User: The target is a DUF2283 domain-containing protein from Methanomassiliicoccales, possibly a single domain of it.

Target sequence: MDIVEGIVKKRLEALRSRGDGSSYEDDHMETECGTRGLIRITDRQGEVVGLEFIEPEDLWFDPDAVEEYAETLEDGISVTVIVPDEERLRAEATLREEVGREVKVLSYSEIGKLS

Starting antibody Fv: VH: DVQLQESGPSLVKPSQTLSLTCSVTGDSRKLALLSWIRKFPGNRLEYMGYVTDTGGTYYNPSLKSRISITRDTSKNQYYLDLNSVTTEDTATYYCANDYFDYWGQGTLVTVSA VL: DIVLTQSPATLSVTPGNSVSLSCRASQSVHKNLHWYQQKSHESPRLLIKYASRLESGIPSRFSGSGSGTDFTLSINSVETEDFGMYFCQQNKGNLSTFGGGTKLEIK

Modelled complex:
Amino acid sequence: MDIVEGIVKKRLEALRSRGDGSSYEDDHMETECGTRGLIRITDRQGEVVGLEFIEPEDLWFDPDAVEEYAETLEDGISVTVIVPDEERLRAEATLREEVGREVKVLSYSEIGKLS
Amino acid sequence: DVQLQESGPSLVKPSQTLSLTCSVTGDSRKLALLSWIRKFPGNRLEYMGYVTDTGGTYYNPSLKSRISITRDTSKNQYYLDLNSVTTEDTATYYCANDYFDYWGQGTLVTVSA
Amino acid sequence: DIVLTQSPATLSVTPGNSVSLSCRASQSVHKNLHWYQQKSHESPRLLIKYASRLESGIPSRFSGSGSGTDFTLSINSVETEDFGMYFCQQNKGNLSTFGGGTKLEIK
């Protein structure tokens, strides 16, 4: 079982427990760093309001990934980046500087947190 | 753009604590993470550790409990303390950001009796 | 620790010729490998980030390639200002490490 696939499943379960009328769709993308997970959050009106990126080791540091987070925020879509536990501290500091303070960072062990 | 500058004593005696300051100026944006790196005679570079803007730290295991990296958010200053130094700690000390695209000019610290 | 091995240790070149510098990692760092130039009495200068991305303000005669464990810095038509030390650095995880350097000197 792919670690990222397991994290996506657990994160979806947590998000769906909110009961807020949002819908959640997952997707996966193969990268040279491993499989990346995506969760798209759509509100009751059908608008995409959030993206959650479940990143394999290292990928959050890639300039293309950083640009993607920034462009998503510029479009008015919330961004959560979920990284391995050992990368949590550094990823939060770096992404807040490079992307902006609105980006949220969680580690794999924090995926039950709904902010 | 951001400028980094190291300051502190150039000579420290063995067994003392080496204390350095990194001052950040330029762009008003606060650094999210500040690293310390040193270069030994013979051009070997060693990563020492970092401190984040929320106070989280990481230290190179080879420095164990000898190292402390701290900050003063009101002054935009970052500090390196290295305890119980020996002549083997003689090096040029640098501060840098996480992507290492901003480096200070470096400060040579000699540990000698 | 991830060990980075740079070769050759010293490279003598006549200006105008092209060179390649090697960096090999003891385990995969994917593309989290970066190249620096350091001239005498200066701080390191970032040249290439993430294996192949040229840093702003760096001349296009510099290029980088590789992923995983085997990386190359290329300098096309070396100029006199290019002489000095070159370091690779990996930034995977929390413990960054540096290669031992390649000294580029005039032949």

Where is the site?

Reply: It spans helical target residues F61, P63, V66 and much of E86 to E98, plus loop residues E32, C33, E57 and D58. Numbering runs sequentially along each chain, without an antibody scheme. All structures and binding changes here come from computational prediction, not measurement. Each candidate is built on and compared with the reference, the best design so far.

User: Does heavy-chain D98K with light-chain R53I retain less affinity than the starting design?

Reply: Yes, far less is predicted, and no reliable pose emerges. Heavy-chain D98 forms a salt bridge with target R90 and a hydrogen bond to T94, while light-chain R53 pairs with target D62 and D64. Lysine could repel R90 and isoleucine cannot form salt bridges, so either may be responsible.

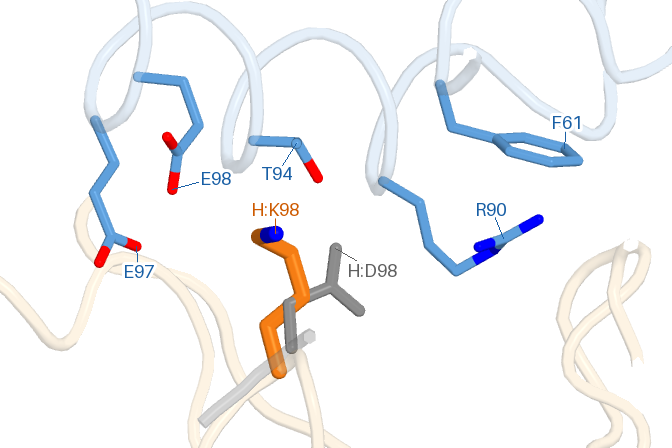
Heavy-chain D98K near target R90 and T94, with the old side chain gray, the new one orange and target residues blue. The close-ups each come from a single predicted structure, whose polar contacts are dashed; only those that persist from model to model count as bonds in the text.

User: Is heavy-chain Y99D with light-chain N94L worse at binding?

Reply: Yes, it is predicted to be far worse, with an uncertain pose. Heavy-chain Y99 rests against target F61, T94 and E98, and light-chain N94 hydrogen-bonds to the backbone of target E86. Aspartate would bring negative charge near E98, and leucine's side chain cannot hydrogen-bond. Their effects cannot be separated.

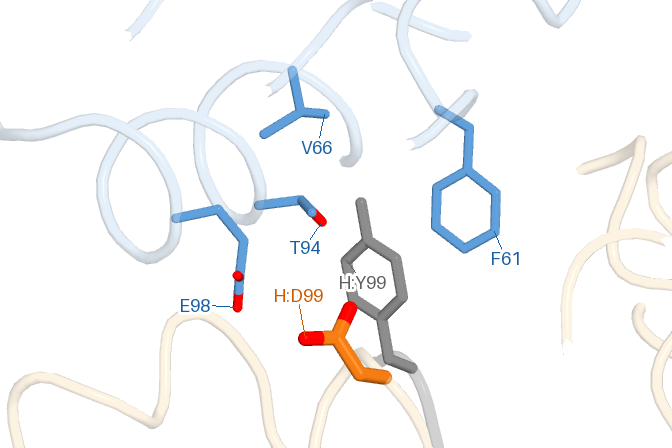
Heavy-chain Y99D, laid onto the earlier design's pose, near target F61, T94 and E98.

User: Should I prioritize light-chain N94Y?

Reply: No, predicted binding falls sharply. The model cannot place this candidate reliably, but a bulky ring in CDR-L3 probably cannot reproduce asparagine's bond to the target E86 backbone.

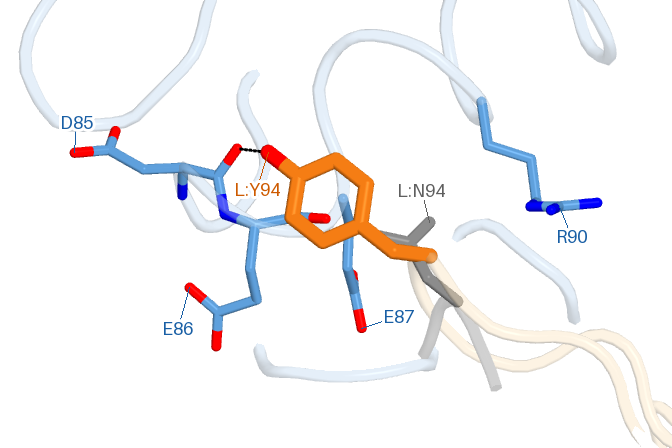
Light-chain N94Y near target E86, E87 and R90.

User: Does light-chain N94S retain less affinity?

Reply: Yes, far less is expected, again without a dependable pose. Serine is small and polar, so bulk alone cannot explain the losses here. Asparagine's particular reach and amide geometry may be what suit the target E86 backbone.

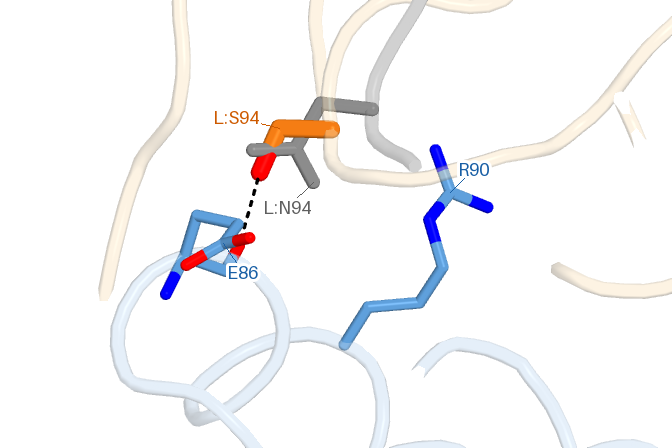
Light-chain N94S near target E86 and R90.

User: Is heavy-chain D98N with light-chain K92R worse at binding?

Reply: No, it is predicted to be better and becomes the reference. Heavy-chain N98 gives up the salt bridge to target R90 but keeps the bond to T94. Light-chain K92 only lies against target E57 and D58, whereas arginine forms a salt bridge with E57. Heavy-chain T52 loses contact with target L89. The new charge pair plausibly helps, though neither substitution is isolated.

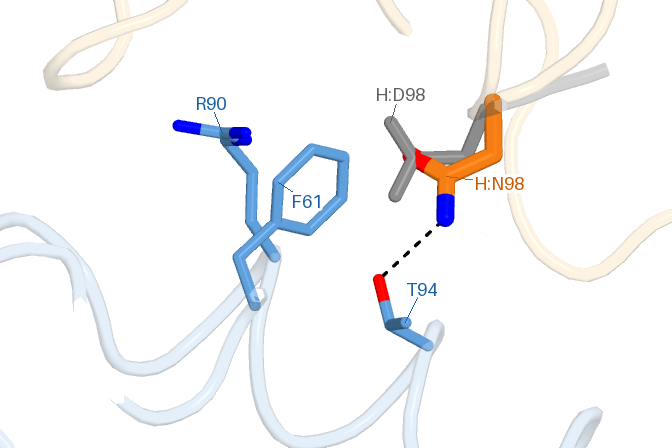
Heavy-chain D98N near target F61, R90 and T94.

User: Should I prioritize heavy-chain D53I with light-chain R92Y?

Reply: No, predicted binding drops steeply and the pose is unresolved. In the reference, heavy-chain D53 in CDR-H2 pairs with target R96, and light-chain R92 with target E57. Both replacements are uncharged, so losing either salt bridge could matter.

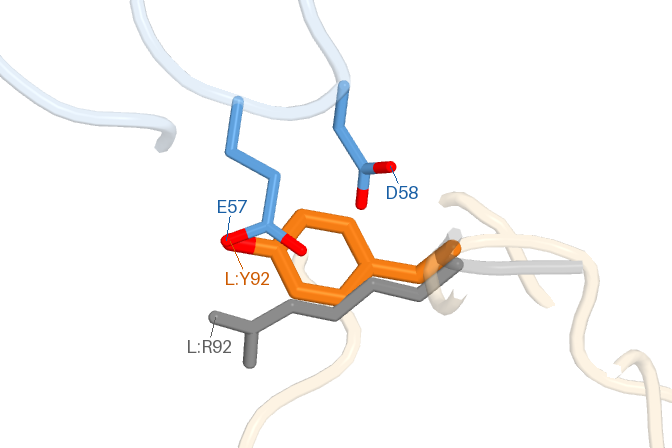
Light-chain R92Y, laid onto the earlier design's pose, near target E57 and D58.

User: Does heavy-chain A32P with light-chain R92K retain less affinity?

Reply: Yes, far less in the prediction. Heavy-chain P32 still touches target A93 and E97, but alanine's backbone hydrogen bond to E97 disappears, consistent with proline lacking an amide hydrogen. Light-chain K92 stays against target E57 and D58 without the salt bridge. Both losses may contribute.

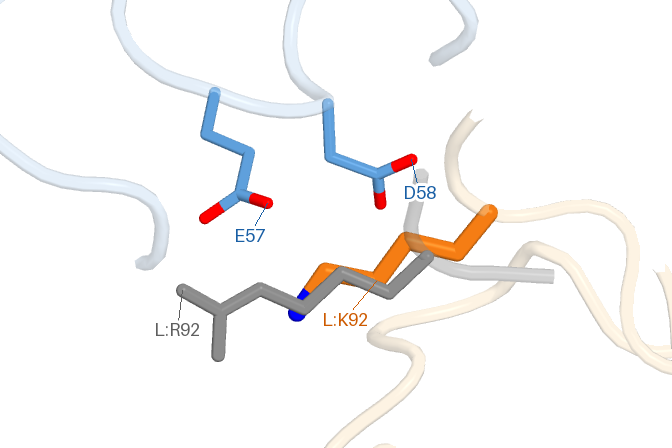
Light-chain R92K near target E57 and D58.

User: Is light-chain K31Y worse at binding?

Reply: Yes, it is predicted to be worse. This CDR-L1 lysine touches target E32; tyrosine keeps that contact, reaches C33 and hydrogen-bonds to D62. Those gains do not explain the decline, though removing a positive charge beside an acidic surface might.

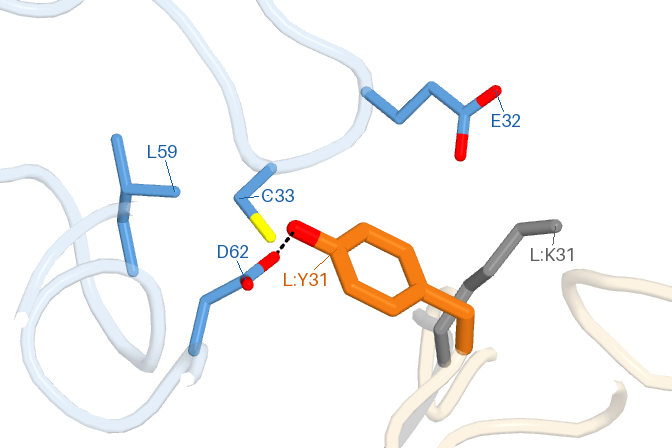
Light-chain K31Y near target E32, C33 and D62.

User: Should I prioritize heavy-chain Y99R?

Reply: Yes, predicted binding rises, making this the reference. Tyrosine in CDR-H3 lies against target F61, T94 and E98. Arginine gives up T94 but keeps the other two, adding a hydrogen bond to the F61 backbone and a salt bridge with E98. Its long, positively tipped side chain seems to suit this partly aromatic, partly acidic patch.

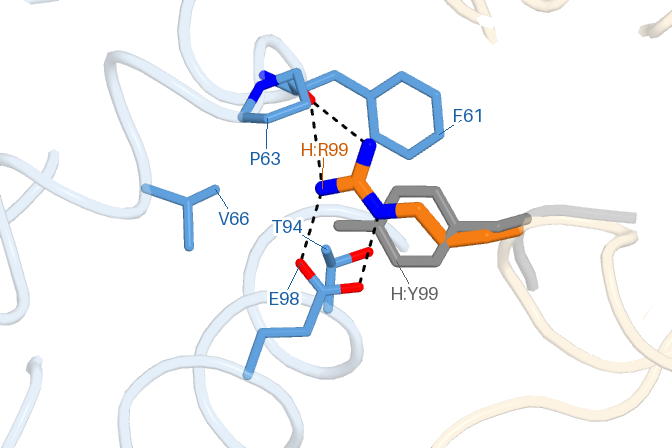
Heavy-chain Y99R near target F61, T94 and E98.

User: Does heavy-chain A32D retain less affinity?

Reply: Yes, far less is predicted. This CDR-H1 aspartate gains a salt bridge with target R101, but loses alanine's backbone bond to target E97 and sits close to that residue's negative charge. Heavy-chain R99 also loses its hold on target F61. Repulsion and rearrangement probably outweigh the new pairing.

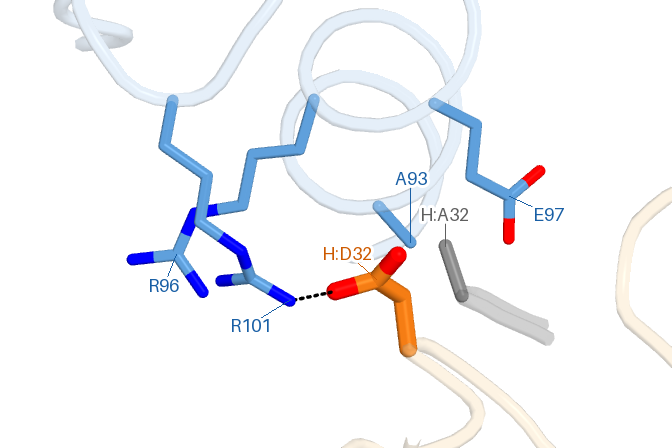
Heavy-chain A32D near target A93, E97 and R101.

User: Is heavy-chain T52I with light-chain N91P worse at binding?

Reply: No, it is modelled as better and becomes the reference. Heavy-chain I52 adds target L89 to threonine's contact with A93, a good hydrophobic match. Light-chain P91 keeps the contact with target F61 and adds a backbone hydrogen bond to R90, perhaps by stiffening CDR-L3. Heavy-chain N98 also gains bonds to target R90, and light-chain R92 a salt bridge with target D58, while a few other contacts lapse. The credit belongs to the pair.

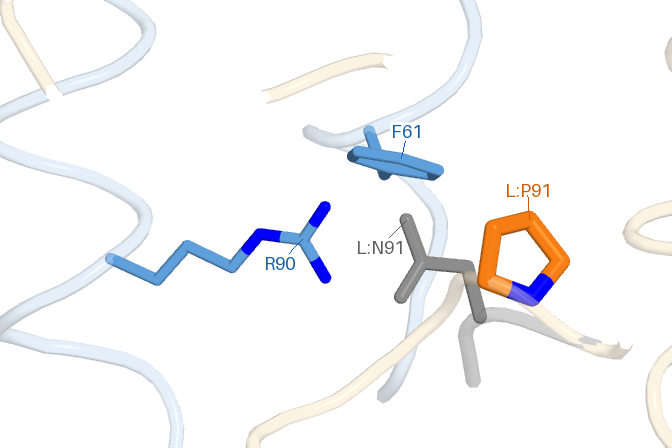
Light-chain N91P near target F61 and R90.

User: Should I prioritize heavy-chain N98E?

Reply: No, predicted binding falls heavily. Glutamate keeps the backbone bond to target R90 and touches T94, but loses asparagine's side-chain hydrogen bonds to both. It is probably too long to make them.

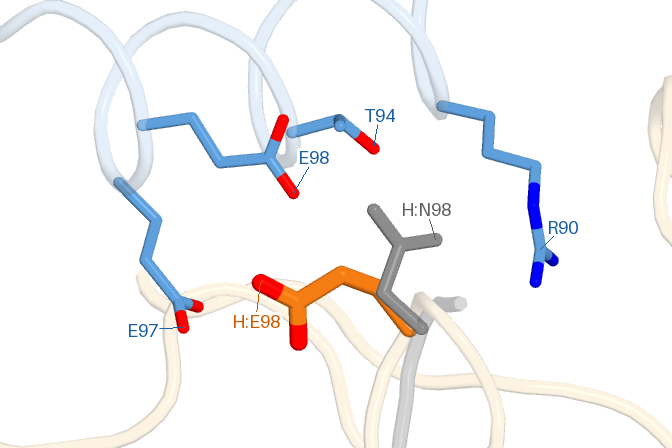
Heavy-chain N98E near target R90, T94, E97 and E98.

User: Does heavy-chain L31Y with heavy-chain R99G retain less affinity?

Reply: Yes, far less is expected. Leucine and tyrosine alike only graze target E97, whereas glycine abandons all of arginine's contacts with target F61 and E98. Two backbone bonds to target R90 also vanish. R99G is the likelier cause, although it is not tested alone.

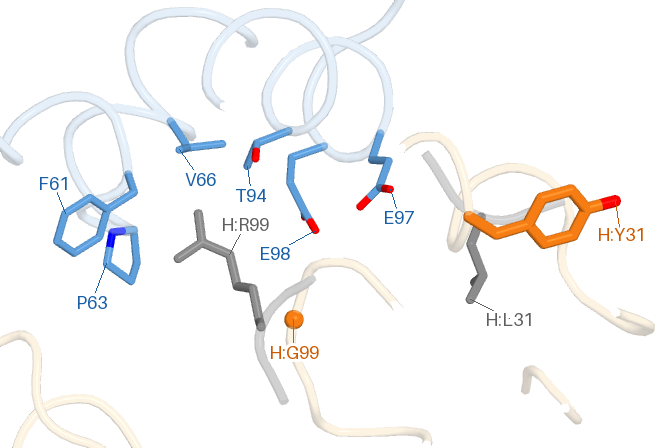
Heavy-chain R99G and L31Y near target F61, E97 and E98.

User: Is light-chain P91E worse at binding?

Reply: Yes, it is predicted to be far worse. Glutamate forms a salt bridge with target R90 but loses proline's F61 contact and backbone bond to R90. Heavy-chain R99 also leaves target F61. One charge pair apparently cannot make up for disturbing this cluster.

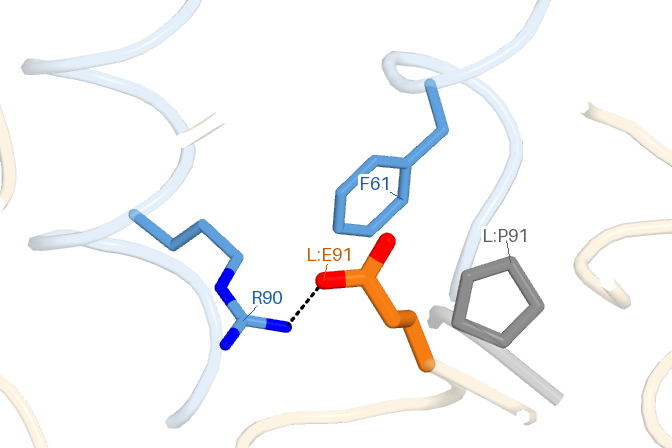
Light-chain P91E near target F61 and R90.

User: Should I prioritize heavy-chain N98G with light-chain N32L?

Reply: No, computed binding falls a long way. Heavy-chain G98 trades asparagine's bonds to target R90 and T94 for a backbone bond to E97. Light-chain L32 sits more closely against target D58 and F61 than asparagine does. The lost bonds may dominate, but leucine beside an acid could also be costly.

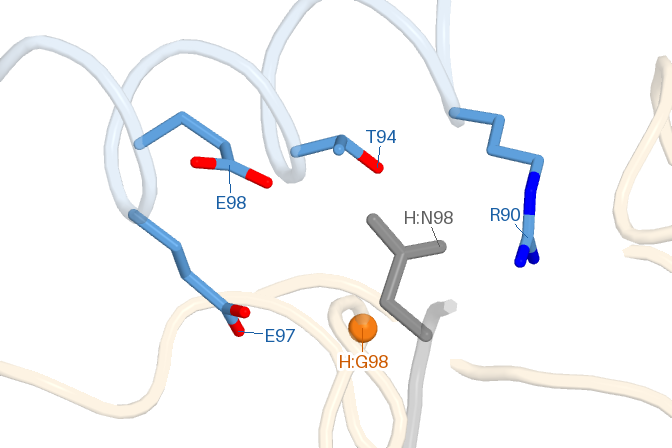
Heavy-chain N98G near target R90, T94 and E97.

User: Does heavy-chain N98D retain less affinity?

Reply: No, about the same is predicted, and the reference keeps asparagine. Aspartate preserves the backbone bond to target R90 and the bond to T94. Its salt bridge with R90 may be offset by nearby, negatively charged target E98. Since glutamate fares much worse, length seems to matter more than charge. This also hints that light-chain K92R drives the earlier paired gain, though the background differs.

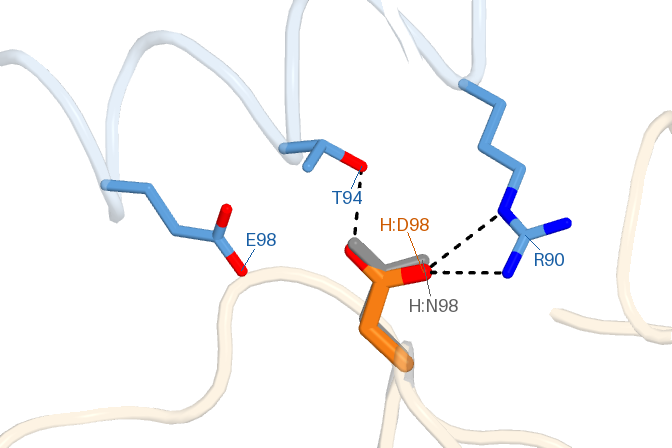
Heavy-chain N98D near target R90, T94 and E98.

User: Is light-chain P91D worse at binding?

Reply: Yes, it is predicted to be worse, though less severely than P91E. Aspartate keeps proline's F61 contact and backbone bond to R90 on the target, but heavy-chain N98 loses its bonds to R90. Both acids appear to unsettle the network around that arginine.

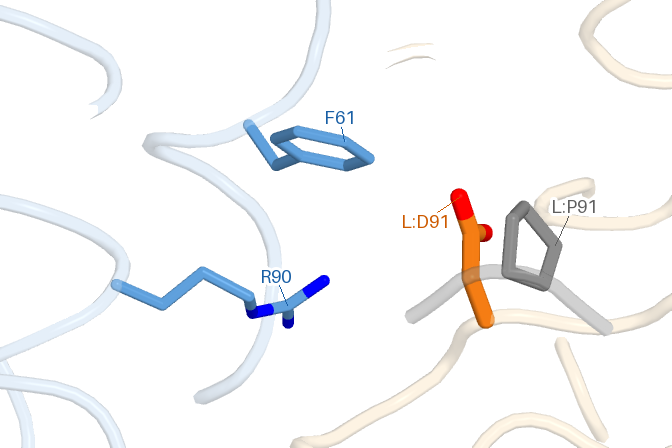
Light-chain P91D near target F61 and R90.

User: Which design is best overall?

Reply: It carries heavy-chain T52I, D98N and Y99R with light-chain N91P and K92R. It is predicted to bind far better than the starting design, with a confidently modelled interface.

Final sequence: VH: DVQLQESGPSLVKPSQTLSLTCSVTGDSRKLALLSWIRKFPGNRLEYMGYVIDTGGTYYNPSLKSRISITRDTSKNQYYLDLNSVTTEDTATYYCANNRFDYWGQGTLVTVSA VL: DIVLTQSPATLSVTPGNSVSLSCRASQSVHKNLHWYQQKSHESPRLLIKYASRLESGIPSRFSGSGSGTDFTLSINSVETEDFGMYFCQQPRGNLSTFGGGTKLEIK

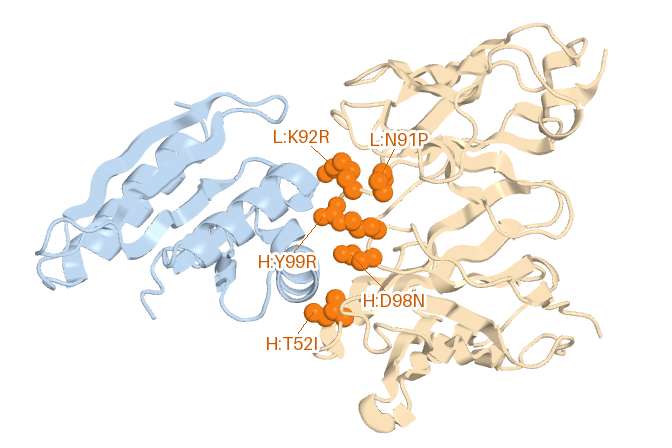
The final complex, with the target pale blue, the binder pale orange and side chains that differ from the start as orange spheres.

User: What does this target want from a binder?

Reply: The predictions favor a hydrogen-bond network around target R90, involving a short asparagine or aspartate at heavy-chain 98, which also reaches target T94, and the backbones of light-chain P91 and G93. They favor arginine at heavy-chain 99 for target F61 and E98, and asparagine at light-chain 94 for the target E86 backbone. At heavy-chain 32, alanine fits against target A93 and E97 while keeping its backbone bond.

With support only from paired substitutions, they also favor arginine at light-chain 92 for target E57 and D58, isoleucine at heavy-chain 52 for target L89 and A93, and keeping heavy-chain D53 opposite target R96.

They disfavor acids at heavy-chain 32 and light-chain 91, glutamate at heavy-chain 98, tyrosine at light-chain 31, and the replacements tried at light-chain 94. An added salt bridge or contact can still accompany weaker predicted binding, especially when the bonds around target F61 and R90 are disturbed.